Mutating a nanobody against a Flavobacteriales molybdenum transporter

The target was a molybdenum transporter from Flavobacteriales, or possibly one domain of it: MNYKIKSRIWIEGTNGTYLAEGRITLLKEIMITGSISSAAKKMKMSYKKAWEIIDGMNKEAKNPVVIRVSGGKGGGGTQVTDEGIKMIKLFESLNKKCQQYLDKELKKVVF

The starting binder was a nanobody: DVQLVESGGGLVQPGGSLRLSCAASESISKIRTMAWYRQGPGEQRELVAVISVEGVTLYADSVKGRFTISRDNAKNMVYLLMSNLRPEDTAVYYCNRVGRSPWGQGTQVTVSS

Predicted starting complex, target first:
């Protein structure tokens, strides 16, 4: 019998969730597509929901994680900032360490 | 608009290395974040690596530990050093300012014995 332990972590800011796996995924999709609208469509969420998530993250952030950029031909866009990239790295590192700890502790458990 | 020209692709054996270059028509320090993408046959374009103006990097899980992105702001160049290449890395590689039109023509990387 081989068991696996699963976990979900998120980071709360002052007024709500700051970072979570779904939010990190949204940031990555914005980096692929250059737009909140396209990222939301790919993640099968409404544009309104995606925008609320981004706005919420920016309000909890020390510096904005997503900004609007001026466009030339082809319109404007959306950019994940240096702060956003750092937060992706931070969250993924914490999540990995958490999972590694839980995997280690699971080996000590007797069922 | 910023013009981006990718180069350095080619045919290489599994386990081999290549260095891709991306030349920009204007200062990439004003653009801030630069990225490499790839698109395999019949696949959607995917993010491979990102580098901020301050040098903070992100990598796709599939390339972490094998690929290194770097930038030379003075020369308006972005690089992707690819090592320990696998057949799954076969794709057209694009440099871009994080998913913004227009895209360059890309550079073909083919990993085959």
């Amino acid at each position: 019998m081989n068991y696996k332990i699963k976990s979900r972590i998120w980071i709360e800011g002052t007024n709500g969730t700051y970072l979570a796996e779904g939010r990190i995924t949204l940031l990555k999709e914005i980096m692929i597509t250059g737009s909140i609208s396209s990222a939301a469509k790919k993640m099968k969420m409404s544009y309104k929901k995606a925008w609320e998530i981004i706005d919420g993250m920016n309000k909890e952030a020390k510096n904005p994680v997503v900004i609007r950029v001026s466009g030339g031909k082809g319109g404007g866009g959306t950019q994940v900032t240096d702060e956003g990239i750092k937060m992706i790295k931070l969250f993924e590192s914490l999540n990995k360490k958490c999972q590694q700890y839980l995997d280690k502790e699971l080996k000590k458990v007797v069922f | 608009d910023v013009q981006l020209v990718e180069s350095g692709g080619g045919l290489v054996q599994p386990g081999g290395s290549l260095r891709l270059s991306c030349a920009a028509s204007e200062s990439i320090s004003k653009i801030r974040t630069m990225a490499w993408y790839r698109q395999g046959p019949g696949e959607q374009r995917e993010l491979v690596a990102v580098i901020s103006v301050e040098g903070v990097t992100l990598y796709a899980d599939s390339v972490k530990g094998r690929f290194t992105i770097s930038r030379d702001n003075a020369k308006n160049m972005v690089y992707l050093l690819m090592s320990n290449l696998r057949p799954e890395d076969t794709a057209v590689y694009y440099c871009n300012r994080v998913g913004r039109s227009p895209w360059g023509q890309g550079t073909q990387v083919t990993v085959s014995s």

Residues are numbered sequentially along each chain, without an antibody numbering scheme. The site centered on two helical stretches of the target, one carrying M31 and I32, the other presenting hydrophobic I85 and I88 among charged D82, K86 and K89. The nanobody's framework Y37 and L47 and its CDR3 loop met the first, while CDR1 and CDR2 met the second. All structures and binding effects here were computed, and would need experiments to confirm them. Each round mutated the parent, the best design up to that point.

Round 1, T57N/R100K, was predicted to be neutral. In CDR2, N57 kept a backbone hydrogen bond to target K89 and added one through its side chain, while CDR3 position 100 stayed peripheral. The extra bond brought no evident gain, and the parent was retained.

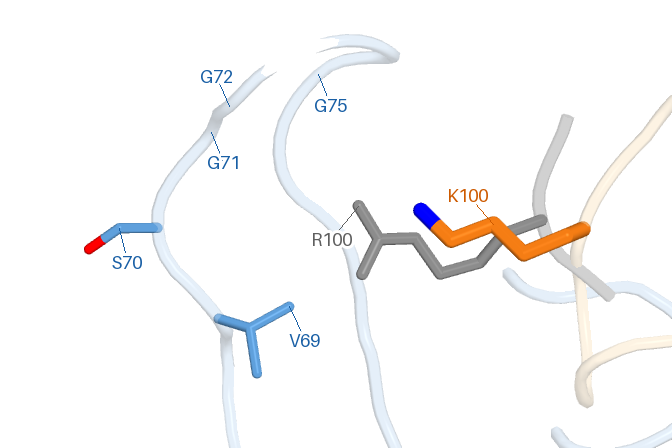
R100K, with the old side chain in gray, the new in orange, and target residues including V69, S70, G71 and G75 in blue. Here and below, any dashes link polar atoms that lie close in one sampled model; the description keeps to bonds found in a majority of the models.

Round 2 tried V56I in CDR2, which ranked level with the parent and was set aside. Isoleucine, one carbon larger, rested against target K86 as valine had.

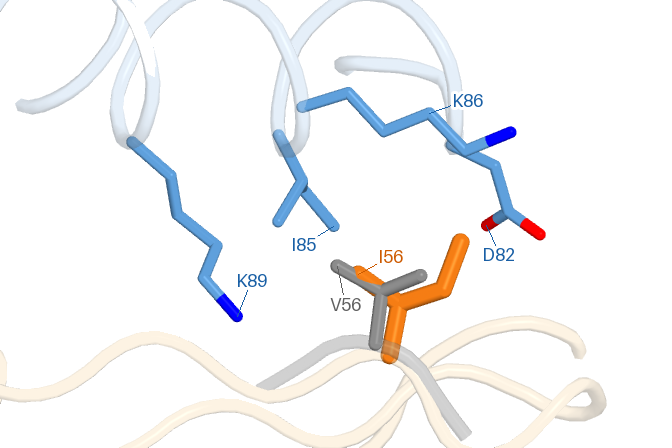
V56I with target D82, I85, K86 and K89.

In round 3, T33N/V98Y/G99W was disfavored by the calculation. The CDR3 aromatics reached further, Y98 to target Q79 and W99 across target M31 to G34. However, CDR1 position 33 lost its packing against target I85, and Y37 lost its hydrogen bond to the target M31 backbone. Those losses may have outweighed the gains.

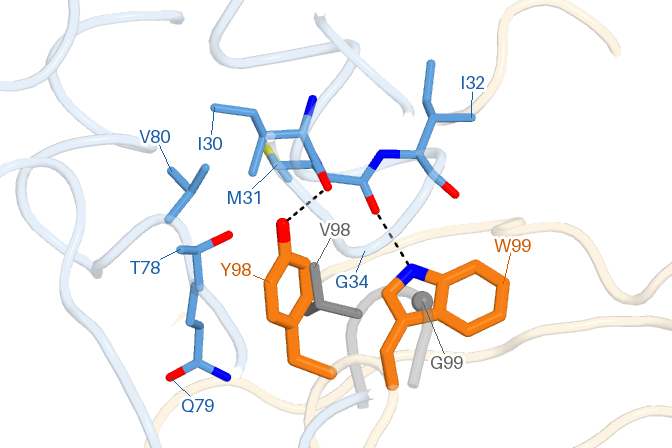
G99W and V98Y with target M31, I32, G34 and Q79.

Round 4, V56L, left predicted affinity about the same. Leucine spread from target K86 to I85 and K89, but binder S52 stopped packing against target D82. Valine stayed.

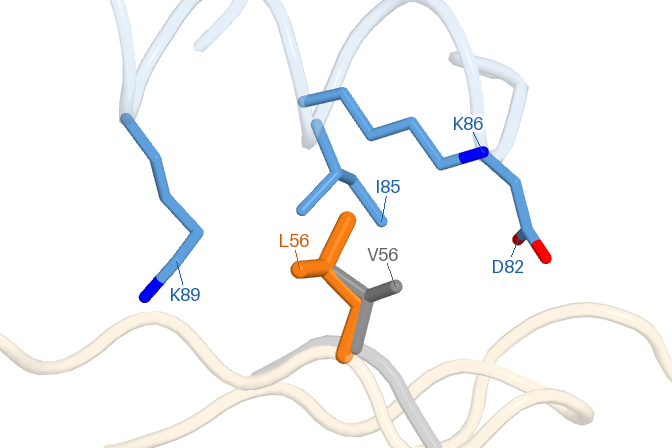
V56L with target D82, I85, K86 and K89.

Round 5, V53T/G99H, was predicted to boost binding and became the parent. Both positions had only grazed the target. In CDR2, T53 now hydrogen bonded to target D82 through backbone and side chain, its hydroxyl suiting a carboxylate. In CDR3, H99 lay against target T33 and G34 and bonded to the backbone of the former. The backbone of binder R97 also gained a bond to target Q79. Either mutation, or both, could explain the benefit.

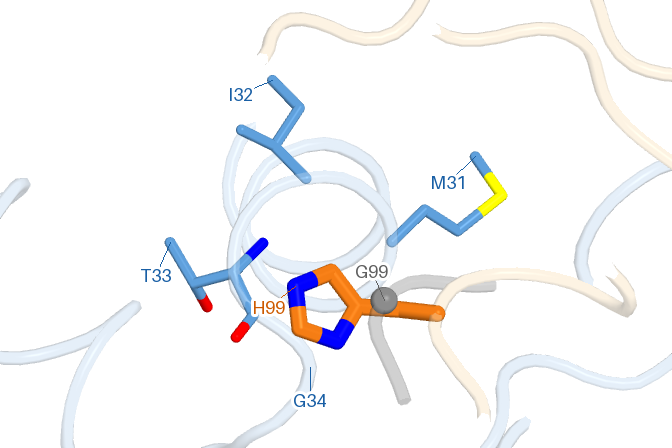
G99H with target M31, I32, T33 and G34.

With V98Q in round 6, predicted affinity increased, and the mutation was kept. Valine had touched target M31, whereas glutamine lay along target Q79 and V80 and hydrogen bonded to the V80 backbone. Its longer, polar side chain plausibly helped anchor CDR3 to that strand in this parent.

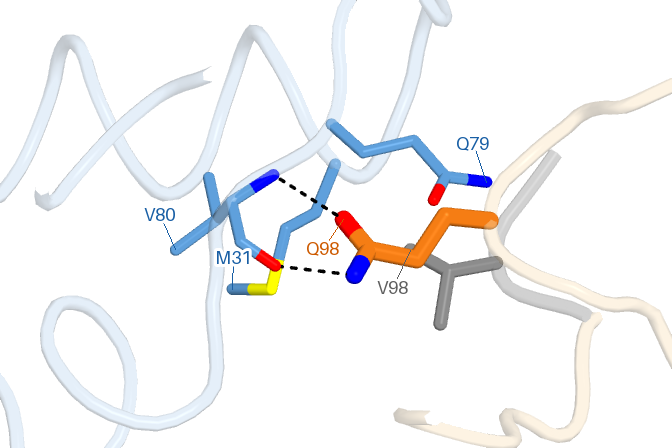
V98Q with target M31, Q79 and V80.

Round 7, L58R, was strongly disfavored by the calculation. This CDR2 leucine had nestled against target I85, I88 and K89, and the variant could not be placed reliably. A positive charge probably fitted poorly on a hydrophobic patch beside a lysine.

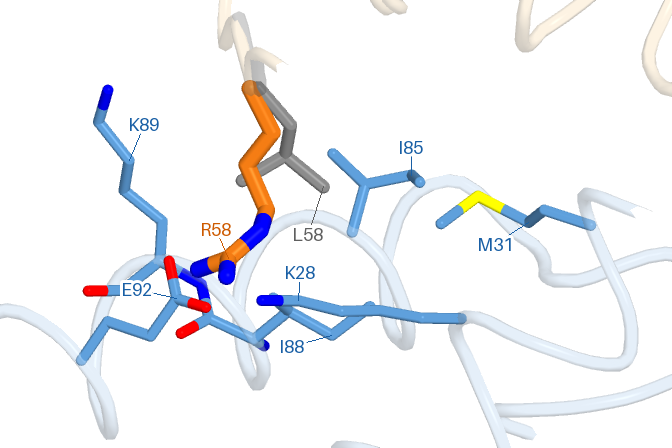
L58R overlaid on the parent's pose, with target M31, I85, I88 and K89.

T33P ranked higher in round 8 and was carried forward. The binder's threonine had by then acquired a hydrogen bond to target D82; proline gave it up but stayed against target I85. The contacts do not explain the gain, though proline's ring may have steadied CDR1.

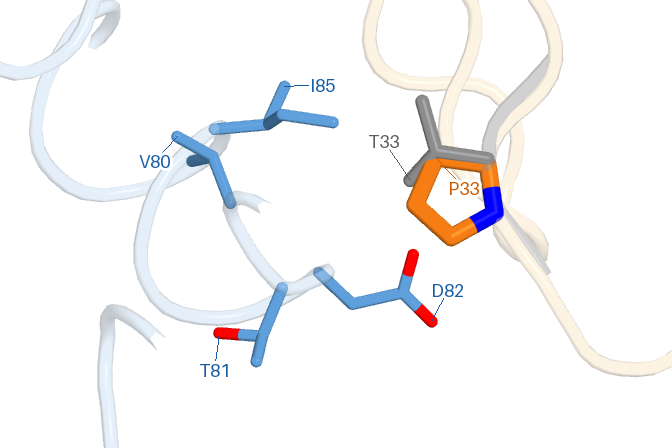
Binder T33P with target V80, T81, D82 and I85.

Round 9, R100L, was predicted to be neutral and was not adopted. Leucine leaned on target V69 just as arginine had, suggesting that the charge mattered little.

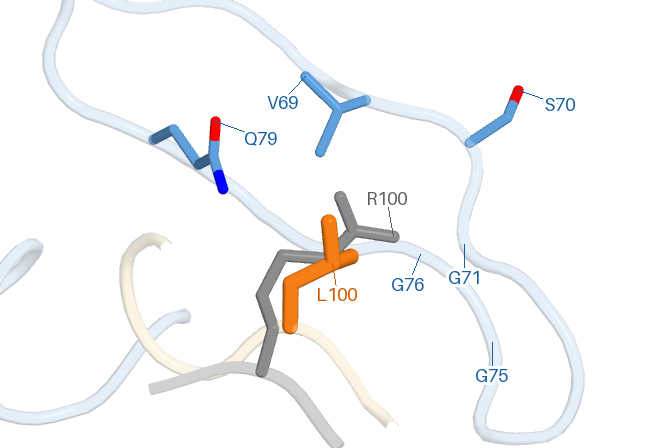
R100L with target V69, S70, G76 and Q79.

In round 10, R32T/S52W/T57S ranked far lower, with no dependable model of the complex. In the parent, R32 had only brushed target Q79, T57 had bonded to target K89 through its backbone, and S52 had sat against target D82 and I85. Tryptophan may have been too bulky for serine's place, but it was not tested alone.

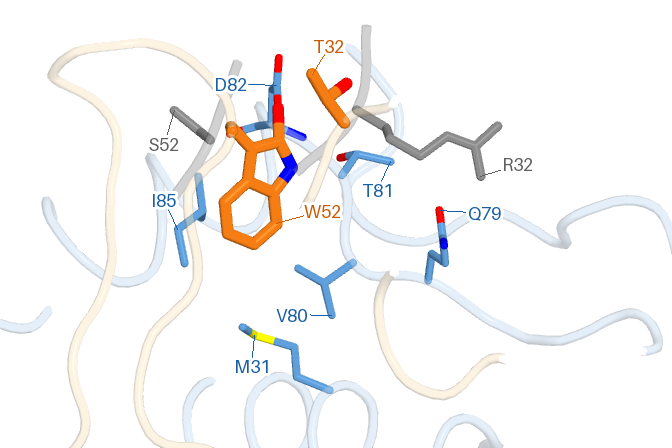
S52W and R32T with target Q79, T81, D82 and I85.

Predicted affinity decreased sharply with P33H in round 11. Histidine kept proline's contact with target I85 and added hydrogen bonds to target V80 and D82. Yet binder L47, V50 and S52 lost their packing against target I32, M31 and D82, respectively. The larger ring seemingly made its own contacts at the expense of the wider fit.

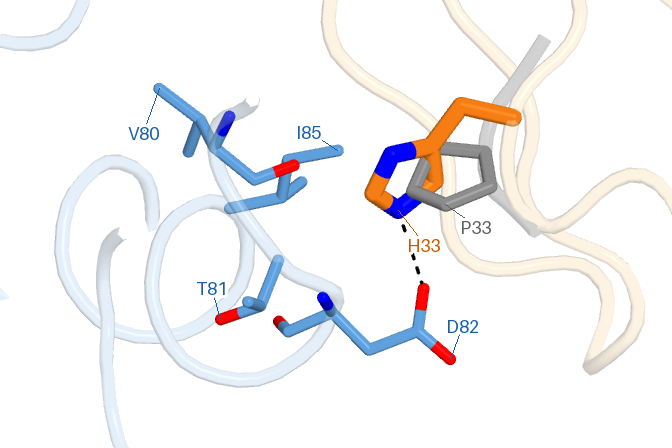
P33H with target V80, T81, D82 and I85.

Round 12, S101Q, made no appreciable difference to the ranking and was dropped. This CDR3 serine had only skimmed target G74, and glutamine found no lasting partner.

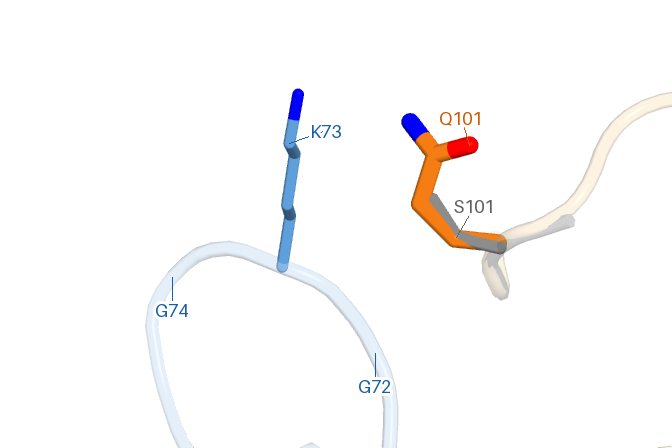
S101Q with target G72, K73 and G74.

Round 13, R32G/R100L/S101L, was predicted to be beneficial and became the parent. Position 100 moved from target V69 to G76 and Q79, L101 settled on target G74, and position 32 remained marginal. Binder H99 switched its hydrogen bond to the backbone of target I32. Glycines leave their backbone accessible, which may have suited the leucines. Since R100L alone had been neutral, the gain probably needed at least one of the other mutations.

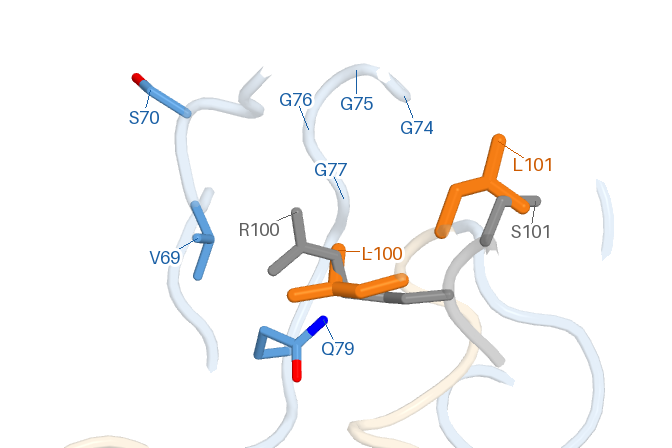
R100L and S101L with target V69, G74, G76 and Q79.

Round 14, the reversion Q98V, ranked about equal to the parent, so Q98 stayed. Valine kept contact with target M31 but lost Q79 and V80, while binder P33, H99 and L100 picked up contacts. These may have compensated, suggesting that glutamine's earlier advantage depended on its surroundings.

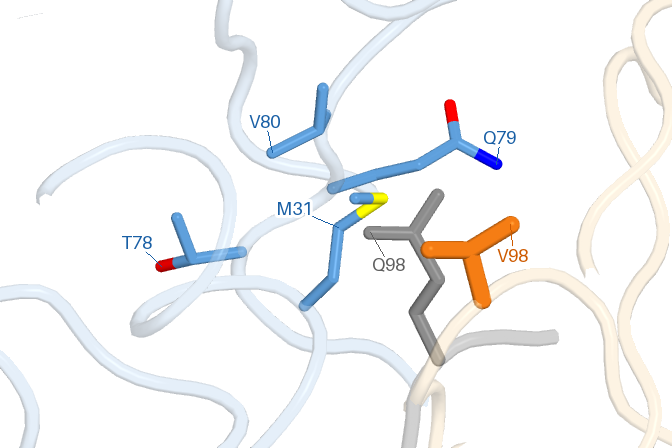
Q98V with target M31, T78, Q79 and V80.

The calculation was indifferent to V50I in round 15. Both residues bridged target M31 and I85 from CDR2, and the parent kept valine.

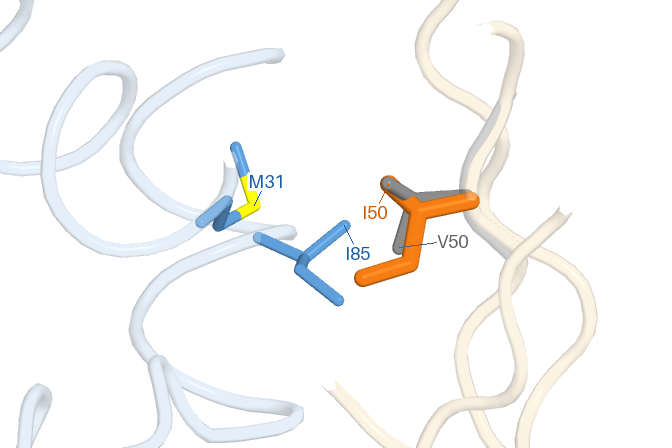
V50I with target M31 and I85.

Round 16, P33F/H99T, was predicted to diminish binding greatly. Phenylalanine left proline's seat on target T81, D82 and I85 for M31, and T99 lost histidine's hydrogen bond and packing. Binder R97 also lost its bond to target Q79. With both loops disturbed, neither mutation could be singled out.

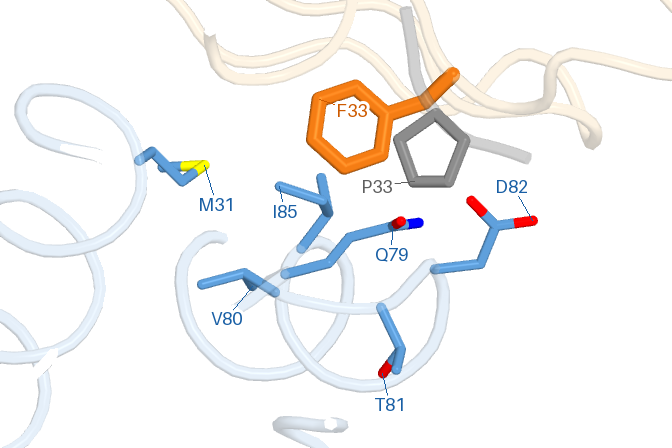
P33F with target M31, T81, D82 and I85.

In round 17, P33I/L58I ranked lower. Position 33 lost target I85 while keeping T81 and D82, and position 58 lost target K89 while keeping I85 and I88. Both remained nonpolar, so shape probably mattered at one or both.

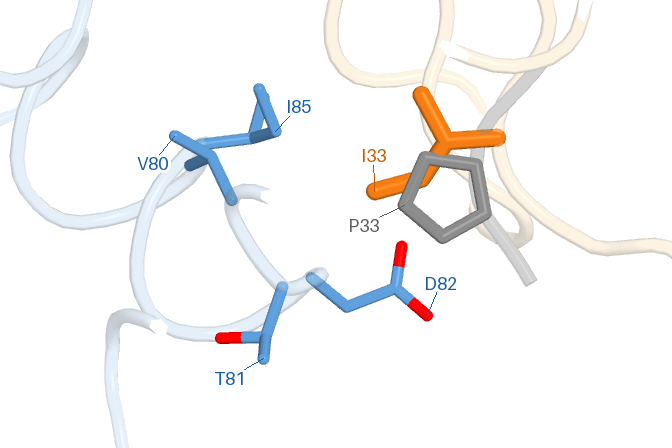
P33I with target V80, T81, D82 and I85.

Round 18, S52Y/T53L, was predicted to be highly deleterious, and no trustworthy binding arrangement emerged. Leucine lacks the hydroxyl that T53 had offered target D82, and tyrosine may have crowded the spot where S52 met target D82 and I85.

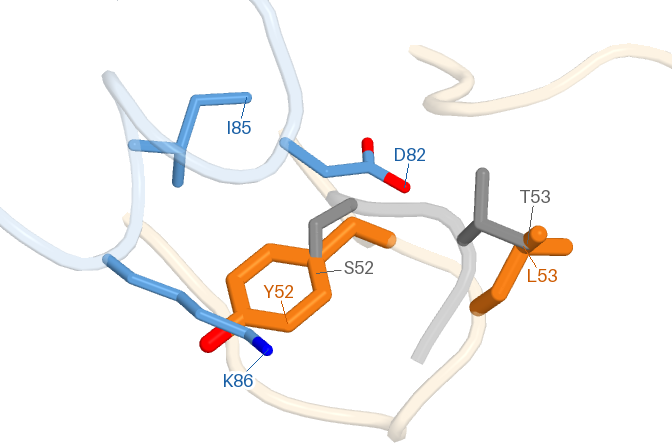
S52Y and T53L with target D82, I85 and K86.

The best design came from round 13 and carried R32G/T33P/V53T/V98Q/G99H/R100L/S101L. It ranked far higher than the start, with a confidently predicted interface. Its sequence was: DVQLVESGGGLVQPGGSLRLSCAASESISKIGPMAWYRQGPGEQRELVAVISTEGVTLYADSVKGRFTISRDNAKNMVYLLMSNLRPEDTAVYYCNRQHLLPWGQGTQVTVSS

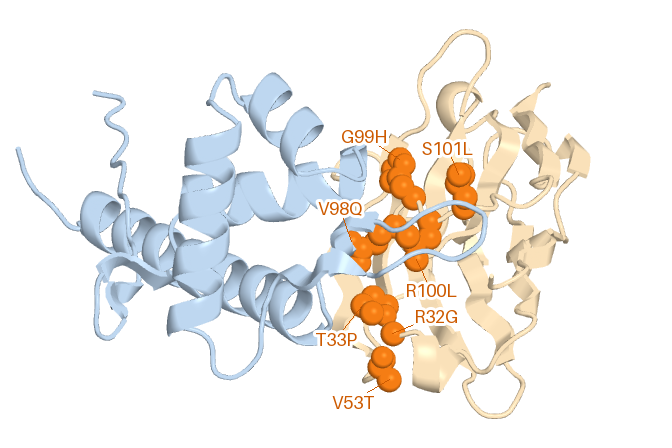
The final complex, with the target in pale blue, the binder in pale orange and the mutated side chains as orange spheres.

Overall, the predictions favored a binder that covered target M31, I32, I85 and I88 with nonpolar side chains, here P33, L47, V50 and L58. Around target D82 they favored a small residue at binder position 52 and a hydroxyl at 53, although neither was tested alone. Binder Y37, Q98 and H99 supplied hydrogen bonds to the target's backbone, with valine a comparable option at 98 in the final design, and L100 and L101 lay along the target's glycine-rich loop.

The calculation tolerated slightly larger aliphatic residues at binder positions 50 and 56. It disfavored arginine at 58, histidine at 33, and every combination that replaced P33 or put an aromatic at 52. Extra hydrogen bonds did not ensure higher predicted affinity, especially when the surrounding packing was lost.